A lysine at the end of a helix sits in the middle of our site, and the starting antibody meets it with acidic side chains from both of its variable domains. It belongs to a putative M23/M37 family peptidase from Bacillus, of which we may have just one domain. Every structure and binding outcome here comes from computation, and none has been measured.

Target: MLLIIDEVLNTTNKRLAQIDEILLMNTNSTLKLIDMQIKLLNDVEEQTEDKQLLEQINKQIERLKNNRVLLVLVTKYIVKNELSVQEKRVITDIFKRD

Starting antibody Fv: VH: QVQLQQSGAELVRPGTSVKISCKASGYTDNDLNIGWVKQRPGHGLEWIGDIRLEYSITNYNEKFKGKATLTADTSSSTAYMQLSSLTSEDSAVYFCATTRDENTYWGQGTTLTVSS VL: DIQMTQSSSSFSVSLGDRTTITCKASEDVYGSVAWFQQKPGNAPRLLISGASTLATGVPSRFSGSGSGKDYTLSITSLQTEDVATYYCQQLFFVPETFGGGTKLEIK

This is the structural model for those sequences.
């Protein structure tokens, strides 16, 4: 967990940034897929009254939102060459809950 | 202190292209991110995209893909935005901006007028 | 795309009064909100970063707050030089998006 964050933050921007049109493209494609999955789960949630199913749907939506946030921050670090204090805190808060 | 100096106003005909420059100075490292913003009267502010100067890594607002092309010259610390296939909808003030240590510095703006 | 909604397009406010400008994001933007002041003919000027951090050189009568989807810029003891248009911006998601702006006028 912290090693993955450290690797993203400690990796010299030079190598990842120089090669990384493909990683940026793949990450953006994955973000689109996550958005579609969240939309489908929200649609199912609006169509069901089963309380246990609703609880499982909400858990999956929260997991997908956390993954989406982490992928957003990867692309942001590649392009912006930094993360703000608040963005770093978002990462920490996600991993503390897990 | 970071300063951004943009190229001057442009008056151009529809269907042509224009290239706006944004020269950065007043900083000590060479890995700056330059963002571009469009402002039309009545339309507020729109983020176009940004570029990481050192490696020319770009990220675009999908709305502006095909319209705007962002490039950089790291030796002169200058970012460029080319706008193609100009129409009257492209008439606006265009700003470059950068954020460093959570402070945002803006260029003075470049007025583009697309006139038939 | 994240919509940033400023509920009022304009206010008329008396000198010395307190005013509050609100901005609502269409989803959580994790406190990555900036506030800008723009006067006619000028570039925007950063007032607040990170929802609540006052930018260097900005008078302390400006303050920001908020979390989640709801963010607020407050101006206490309004001065004549505060007549401007104010924009919020979310910077967490791509594309970065601005609110529609709120024009502040003196009665």
């Amino acid at each position: 967990m912290l090693l993955i964050i450290d690797e993203v933050l400690n990796t010299t921007n030079k190598r990842l940034a120089q090669i990384d049109e493909i990683l940026l493209m793949n990450t953006n494609s994955t973000l689109k897929l996550i958005d579609m999955q969240i939309k489908l789960l929200n649609d199912v949630e609006e169509q069901t009254e089963d309380k246990q199913l609703l609880e499982q749907i909400n858990k999956q939506i929260e997991r997908l939102k956390n993954n989406r946030v982490l992928l957003v921050l990867v692309t942001k670090y590649i392009v912006k060459n930094e993360l703000s204090v608040q963005e770093k805190r978002v990462i920490t808060d996600i991993f503390k809950r897990d | 202190q970071v300063q951004l100096q943009q190229s001057g106003a442009e008056l151009v005909r529809p269907g042509t292209s224009v290239k706006i420059s944004c020269k950065a100075s007043g900083y000590t490292d060479n890995d700056l991110n330059i963002g571009w913003v469009k402002q039309r009267p009545g339309h507020g502010l729109e983020w176009i995209g940004d570029i990481r100067l050192e490696y020319s890594i770009t990220n675009y607002n999908e709305k502006f893909k095909g319209k705007a092309t962002l490039t950089a010259d790291t030796s002169s610390s200058t970012a460029y935005m080319q706008l193609s296939s100009l129409t009257s909808e492209d008439s606006a003030v265009y700003f470059c901006a950068t954020t460093r240590d959570e402070n945002t510095y803006w260029g003075q703006g470049t007025t583009l007028t697309v006139s038939s | 795309d994240i919509q940033m909604t400023q509920s009022s397009s304009s206010f008329s406010v008396s000198l010395g009064d307190r005013t509050t400008i609100t901005c609502k994001a269409s989803e959580d933007v994790y406190g990555s909100v900036a506030w800008f002041q723009q006067k006619p003919g000028n570039a925007p000027r950063l007032l607040i970063s990170g929802a609540s951090t006052l930018a260097t050189g900005v008078p302390s009568r400006f303050s920001g707050s908020g979390s989640g989807k709801d963010y607020t810029l407050s101006i206490t003891s309004l001065q004549t030089e505060d007549v401007a248009t104010y924009y919020c911006q979310q910077l967490f998601f791509v594309p970065e998006t601005f609110g529609g702006g709120t024009k502040l006028e003196i009665k």

H: marks the binder's heavy chain and L: its light chain, while target residues have no prefix. Numbering is sequential along each chain and follows no antibody scheme.

Our lysine is Lys80, which forms salt bridges with H:Asp50 and L:Glu96. The heavy chain covers the neighbouring Ile78 and Val79 and the loop from Asn81 to Ser84. The light chain lies along the helix bearing Arg68, Val69, Val72 and Leu73. Each candidate is made from the template, the best design so far, and compared with it.

Problem. Should H:Asn30 to Thr with L:Leu91 to Arg bind worse than the template?

Solution. No, the prediction is about the same, and the template stays. Position 30, in CDR-H1, has no lasting target contact as either residue. Position 91, in CDR-L3, hydrogen-bonds to Lys76 through its backbone, which presumably explains how the bond survives so different a side chain.

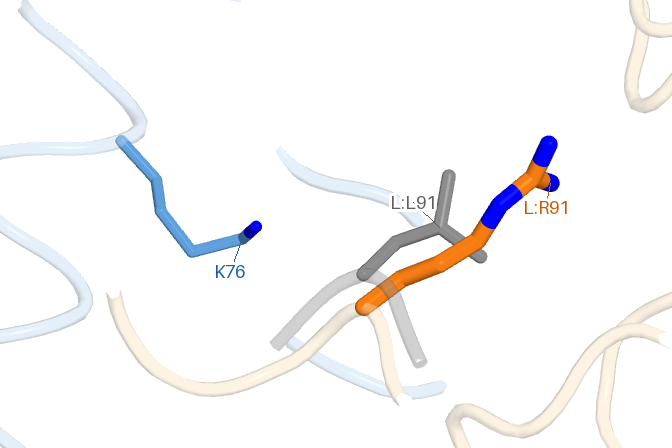
L:Leu91 to Arg beside Lys76, with the old side chain gray, the new one orange and the target blue. The close-ups each come from a single predicted structure, whose polar contacts are dashed; some don't hold up in repeat predictions, and the text doesn't count them.

Problem. Do H:Arg52 to Trp and L:Leu91 to Pro represent an improvement?

Solution. No, they are a large predicted regression, with no reliable bound structure. In the template, H:Arg52 of CDR-H2 hydrogen-bonds to Asn81 and the Ile78 backbone while resting against Val79. Tryptophan lacks its flexible reach, and proline at L:91 restricts a backbone that bonds to Lys76. Either could be responsible.

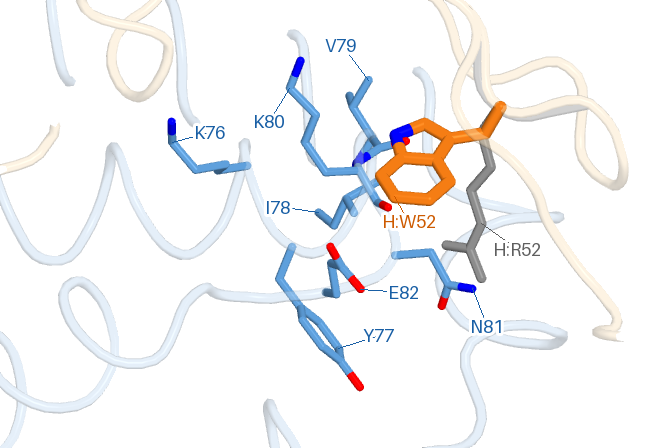
H:Arg52 to Trp near Ile78, Val79 and Asn81, laid onto the template's pose.

Problem. Does pairing H:Asp29 to Ser with H:Glu102 to Asp do anything to binding?

Solution. Yes, it strengthens predicted binding, and this candidate becomes the template. Position 29 makes no steady contact before or after. In CDR-H3, H:Asp102 keeps the glutamate's contact with Ser84 and its hydrogen bond to the Val85 backbone, and now also packs against Val85. The shorter acid may fit more snugly, although it sits near the like charge of Glu82 and L:Tyr30 loses touch with Val90. We cannot divide the credit between the substitutions.

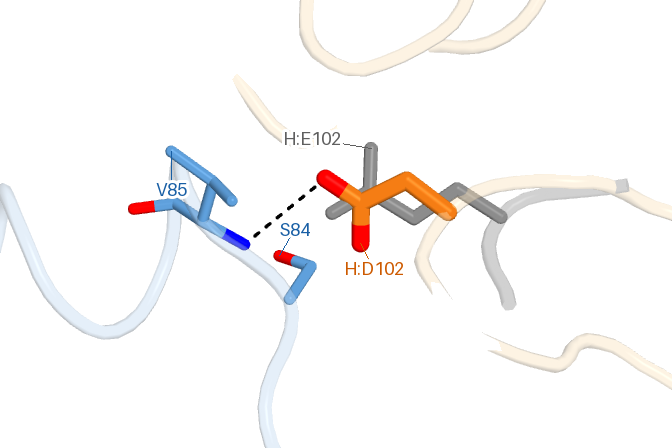
H:Glu102 to Asp beside Ser84 and Val85.

Problem. Is the binder improved by L:Gly31 to Glu and L:Phe92 to Asn?

Solution. It appears not; predicted binding is far worse, and no dependable pose emerges. L:Phe92 covers Val69, Val72 and Leu73, a hydrophobic patch that a small polar asparagine would serve poorly. L:Gly31 in CDR-L1 only grazes Gln86, but glutamate there adds bulk and charge and may share the blame.

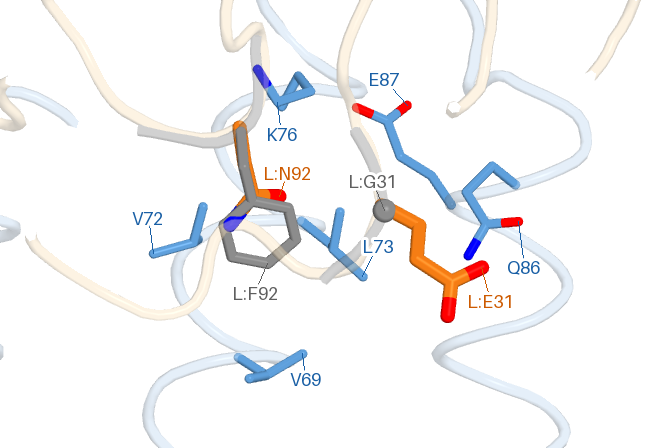
L:Phe92 to Asn and L:Gly31 to Glu with Val69, Val72, Leu73 and Gln86, laid onto the template's pose.

Problem. Would you expect H:Asp31 to Leu and H:Arg100 to Lys to loosen the binder's hold?

Solution. No, the modelled hold is about unchanged, and we keep the template. Leucine rests against Asn81 as aspartate did. The salt bridge from H:Arg100 to Glu82 dwindles to a faint touch with lysine, and H:Arg52 loses its hydrogen bond to Asn81. Those bonds seem dispensable here, unless the leucine compensates.

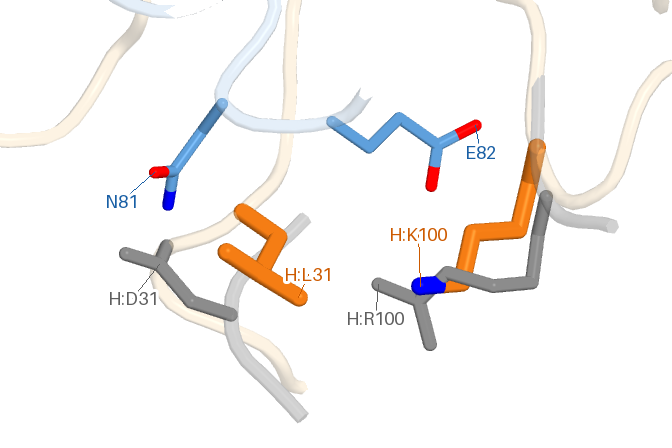
H:Asp31 to Leu and H:Arg100 to Lys beside Asn81 and Glu82.

Problem. Does the candidate with H:Asn30 to Asp and H:Glu54 to Ala show enhanced affinity?

Solution. No, computed affinity is comparable, so neither substitution is kept. Neither position engages the target steadily, before or after, which may be why moving charge between them matters little. The backbone bond from L:Phe92 to Lys76 disappears without evident cost.

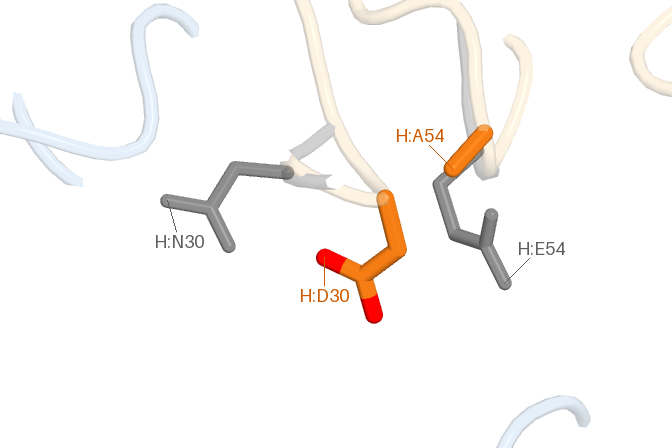
H:Asn30 to Asp and H:Glu54 to Ala, with the template laid onto the new pose and no target residue near enough to draw.

Problem. Should we expect weaker binding from H:Arg52 to Ile together with L:Ser32 to Tyr?

Solution. Yes, the prediction is far worse, and the binder cannot be placed with confidence. Isoleucine's side chain cannot supply arginine's hydrogen bonds to Ile78 and Asn81. L:Ser32 just brushes Gln86 and Glu87, where a tyrosine ring might crowd the interface. Both explanations remain open.

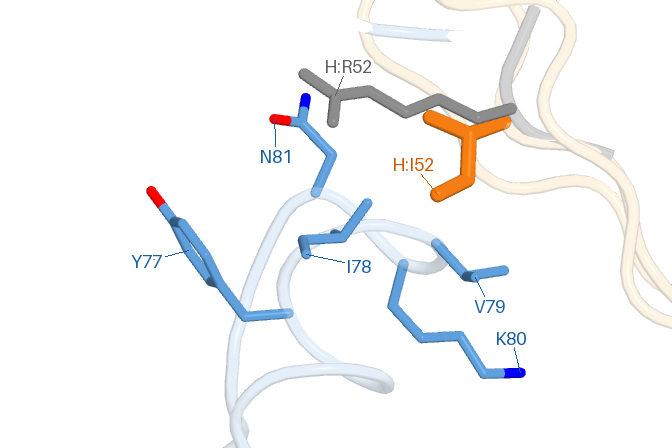
H:Arg52 to Ile near Ile78, Val79 and Asn81, laid onto the template's pose.

Problem. Are H:Tyr55 to Pro and H:Asp102 to Val an improvement?

Solution. No, the model shows a regression. H:Tyr55 only skims Asn13 and Ala17, and proline does pack against Ala17. Valine at H:102, however, gives up the contacts with Ser84 and Val85, and has no side-chain oxygen to accept a backbone hydrogen bond. H:Asn33 also leaves Lys80 and the L:Phe92 bond to Lys76 goes, while L:Tyr30 regains Val90. Losing the aspartate is a plausible cause, though proline may also disturb CDR-H2.

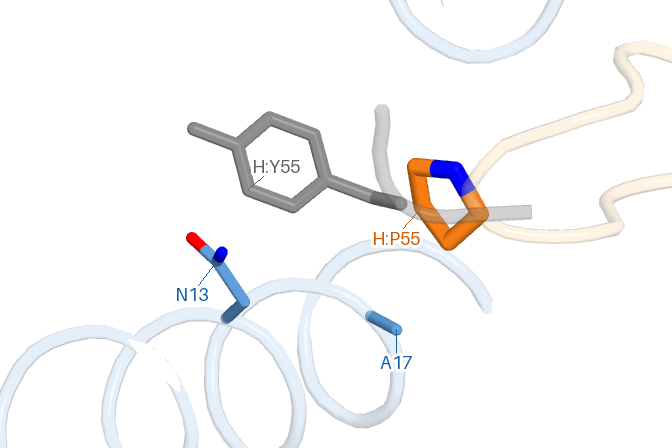
H:Tyr55 to Pro beside Asn13 and Ala17.

Problem. Does returning H:Asp102 to Glu, along with L:Gly31 to Leu, affect binding?

Solution. Yes, it weakens binding in the prediction. This time glutamate makes no steady contact, and leucine only brushes Gln86 and Arg89. Backbone hydrogen bonds vanish from H:Asp101 to Glu82, L:Tyr30 to Gln86 and L:Phe92 to Lys76. New contacts form, including a salt bridge from H:Glu62 to Lys32 and a hydrogen bond from H:Asn33 to Lys80, but do not make up the difference. Since glutamate reached Val85 in the starting design, the leucine may be helping to shift the pose.

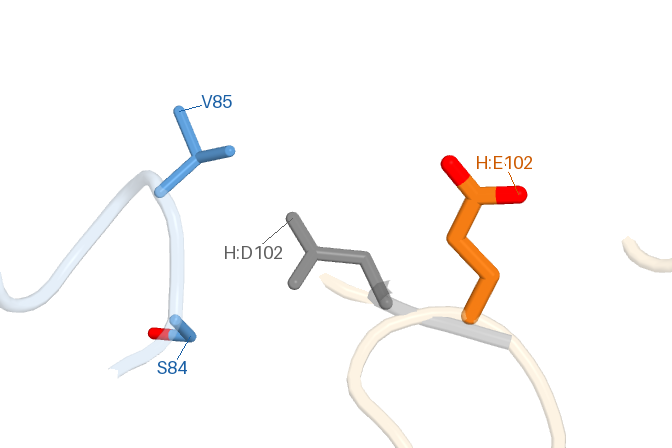
H:Asp102 to Glu beside Ser84 and Val85.

Problem. Is the binder improved by L:Glu27 to Asp and L:Leu91 to Phe?

Solution. It appears not; modelled binding worsens. L:Glu27 in CDR-L1 forms a salt bridge with Arg68, and aspartate, a carbon shorter, makes no lasting contact. L:Phe91 keeps the backbone bond to Lys76. The lost bridge is the likelier cause, suggesting that a charge also needs the reach to find its partner.

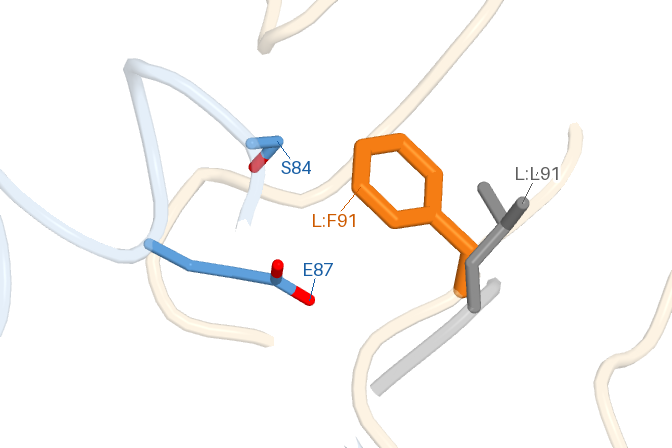
L:Leu91 to Phe near Ser84 and Glu87.

Problem. Would L:Ser32 to Lys and L:Phe92 to Val loosen the hold on the target?

Solution. Yes, it is predicted to loosen greatly, leaving no trustworthy pose. Valine is hydrophobic but probably too small to span Val69, Val72 and Leu73 as the ring does. Lysine might seem a natural partner for Glu87, yet it could be too long for the space serine occupies. We cannot separate these effects.

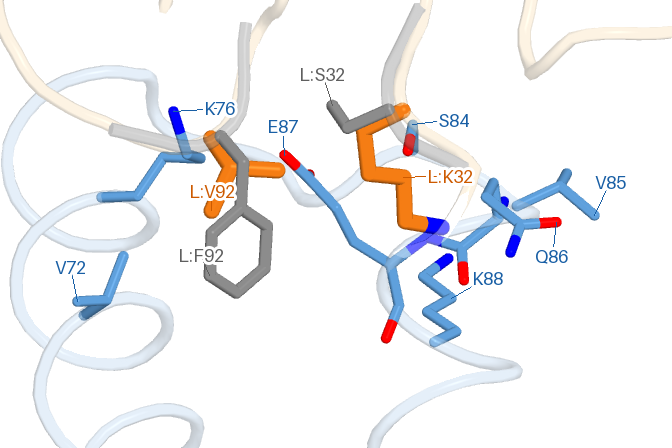
L:Phe92 to Val and L:Ser32 to Lys near Val72, Lys76, Gln86 and Glu87, laid onto the template's pose.

Problem. Do H:Asn33 to Gly and L:Glu27 to Asp enhance affinity over the template?

Solution. No, predicted affinity is greatly diminished, and the pose becomes uncertain. H:Asn33 in CDR-H1 hydrogen-bonds to the Val79 backbone and lies against Lys80, and glycine removes that side chain entirely. L:Asp27 has already missed Arg68 in a candidate that fell less far, so the glycine probably adds damage.

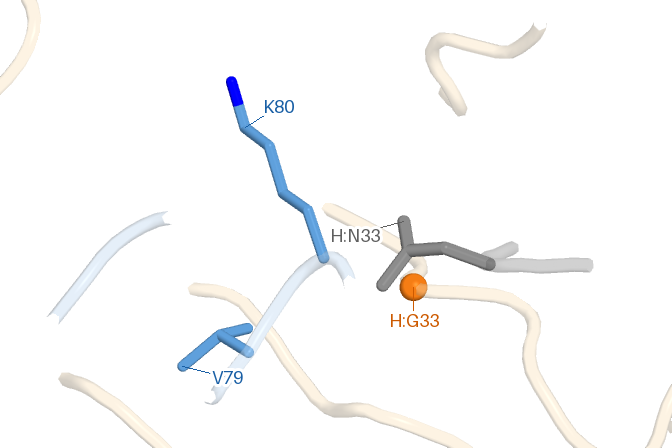
H:Asn33 to Gly beside Val79 and Lys80.

Problem. Should H:Arg52 to Lys with H:Arg100 to Lys bind worse than the template?

Solution. Yes, it is computed to bind worse, although both charges are preserved. H:Lys100 keeps the salt bridge to Glu82 here. H:Lys52 still reaches Ile78 and Val79 but loses Asn81 altogether. Nearby, H:Asn33 loses its bond to Val79, H:Asp50 its bridge to Lys80, and H:Asp102 its packing against Val85. Because H:Lys100 appeared earlier in a neutral candidate, suspicion falls on position 52, where arginine's broad guanidinium group may help organise its neighbours.

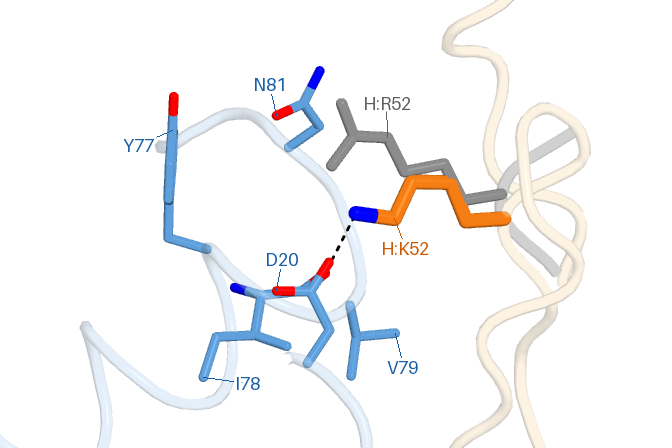
H:Arg52 to Lys near Ile78, Val79 and Asn81.

Problem. Do H:Arg100 to Lys and L:Tyr30 to Lys represent an improvement?

Solution. No, they give a severe predicted regression with no credible pose. L:Tyr30 lays its ring against Val69 and bonds to Gln86 through its backbone, so lysine would bring a charge to a hydrophobic surface. H:Lys100, facing Glu82, allowed a defined complex in its earlier appearances, which makes the lost tyrosine the stronger suspect.

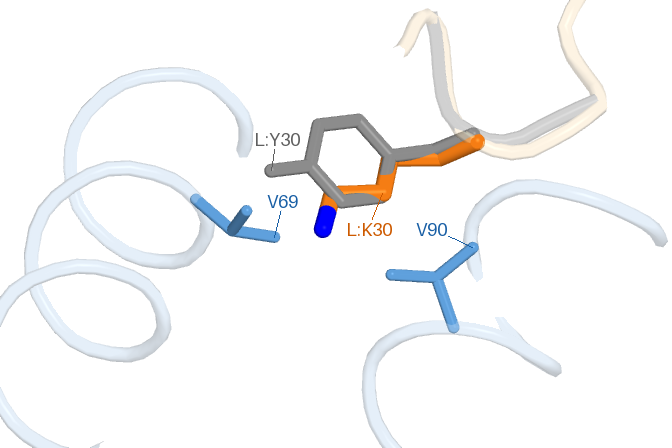
L:Tyr30 to Lys near Val69 and Val90, laid onto the template's pose.

Problem. Does combining L:Leu91 to Arg with L:Pro95 to Leu do anything to binding?

Solution. Yes, predicted binding strengthens, and this becomes the template. Position 91 keeps its backbone bond to Lys76, and position 95 has no steady contact either way. The gains lie elsewhere: L:Ser32 now hydrogen-bonds to and packs against Glu87, and L:Val94 settles against Lys76. Meanwhile H:Asn33 and H:Arg52 lose their hydrogen bonds to Val79 and Asn81 respectively, and H:Asn59 leaves Val79. L:Arg91 was neutral in another pairing, so removing proline may let CDR-L3 resettle, but the leucine is never tried alone.

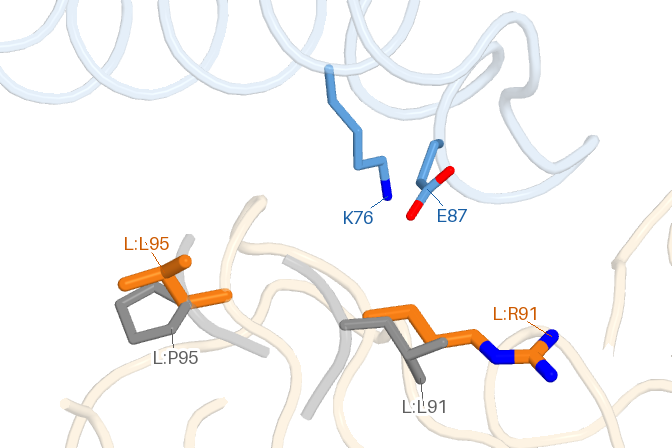
L:Leu91 to Arg and L:Pro95 to Leu with Lys76 and Glu87.

Problem. Is the binder improved by H:Asp102 to Leu and L:Gly31 to Leu?

Solution. It appears not; binding worsens in the model, and the template stays. H:Leu102 touches Ser84 but loses both the packing and the hydrogen bond at Val85. L:Leu31 grazes Gln86 just as glycine did, and L:Ser32 stops packing against Glu87. Removing the like charge near Glu82 does not seem to repay these losses.

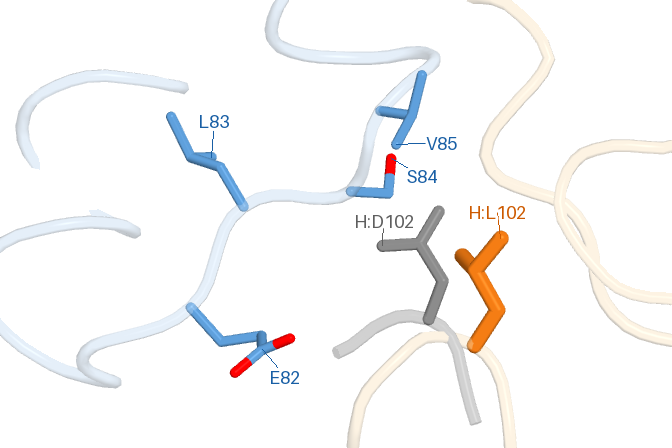
H:Asp102 to Leu beside Glu82, Ser84 and Val85.

The best design overall therefore carries H:Asp29 to Ser, H:Glu102 to Asp, L:Leu91 to Arg and L:Pro95 to Leu. It is predicted to bind far better than the starting antibody, with moderate confidence in the modelled interface.

Final design: VH: QVQLQQSGAELVRPGTSVKISCKASGYTSNDLNIGWVKQRPGHGLEWIGDIRLEYSITNYNEKFKGKATLTADTSSSTAYMQLSSLTSEDSAVYFCATTRDDNTYWGQGTTLTVSS VL: DIQMTQSSSSFSVSLGDRTTITCKASEDVYGSVAWFQQKPGNAPRLLISGASTLATGVPSRFSGSGSGKDYTLSITSLQTEDVATYYCQQRFFVLETFGGGTKLEIK

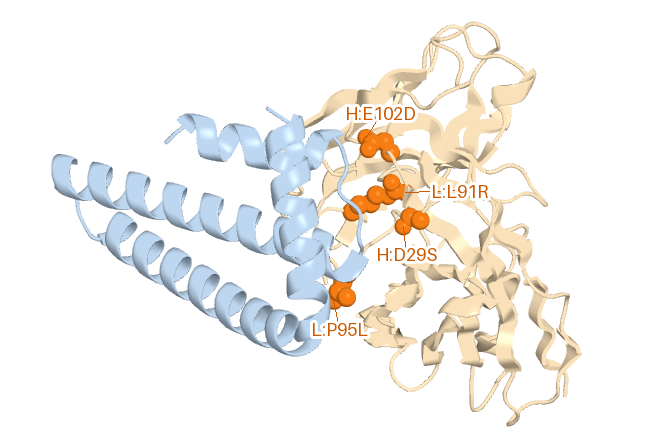
The whole final complex, with the target pale blue, the binder pale orange and side chains that differ from the start as orange spheres.

What does this target want? Remembering that every substitution came with a partner, we can say that the predictions favor keeping Lys80 between the acids H:Asp50 and L:Glu96, with H:Asn33 alongside. They favor arginine at H:52 for the Ile78 backbone and Asn81, a short aspartate at H:102 for Ser84 and Val85, and the longer glutamate at L:27 for Arg68. The patch of Val69, Val72 and Leu73 appears to need aromatic cover from L:Phe92 and L:Tyr30, joined by L:Phe93. In CDR-L3, arginine at L:91 with leucine at L:95 is the preferred pairing.

The predictions argue against shrinking those aromatics or replacing them with polar residues, putting hydrophobic side chains at H:102, and enlarging L:Gly31 or L:Ser32 beside Gln86 and Glu87. They also favor caution with conservative swaps, since this site seems to care about a side chain's length and shape as well as its charge.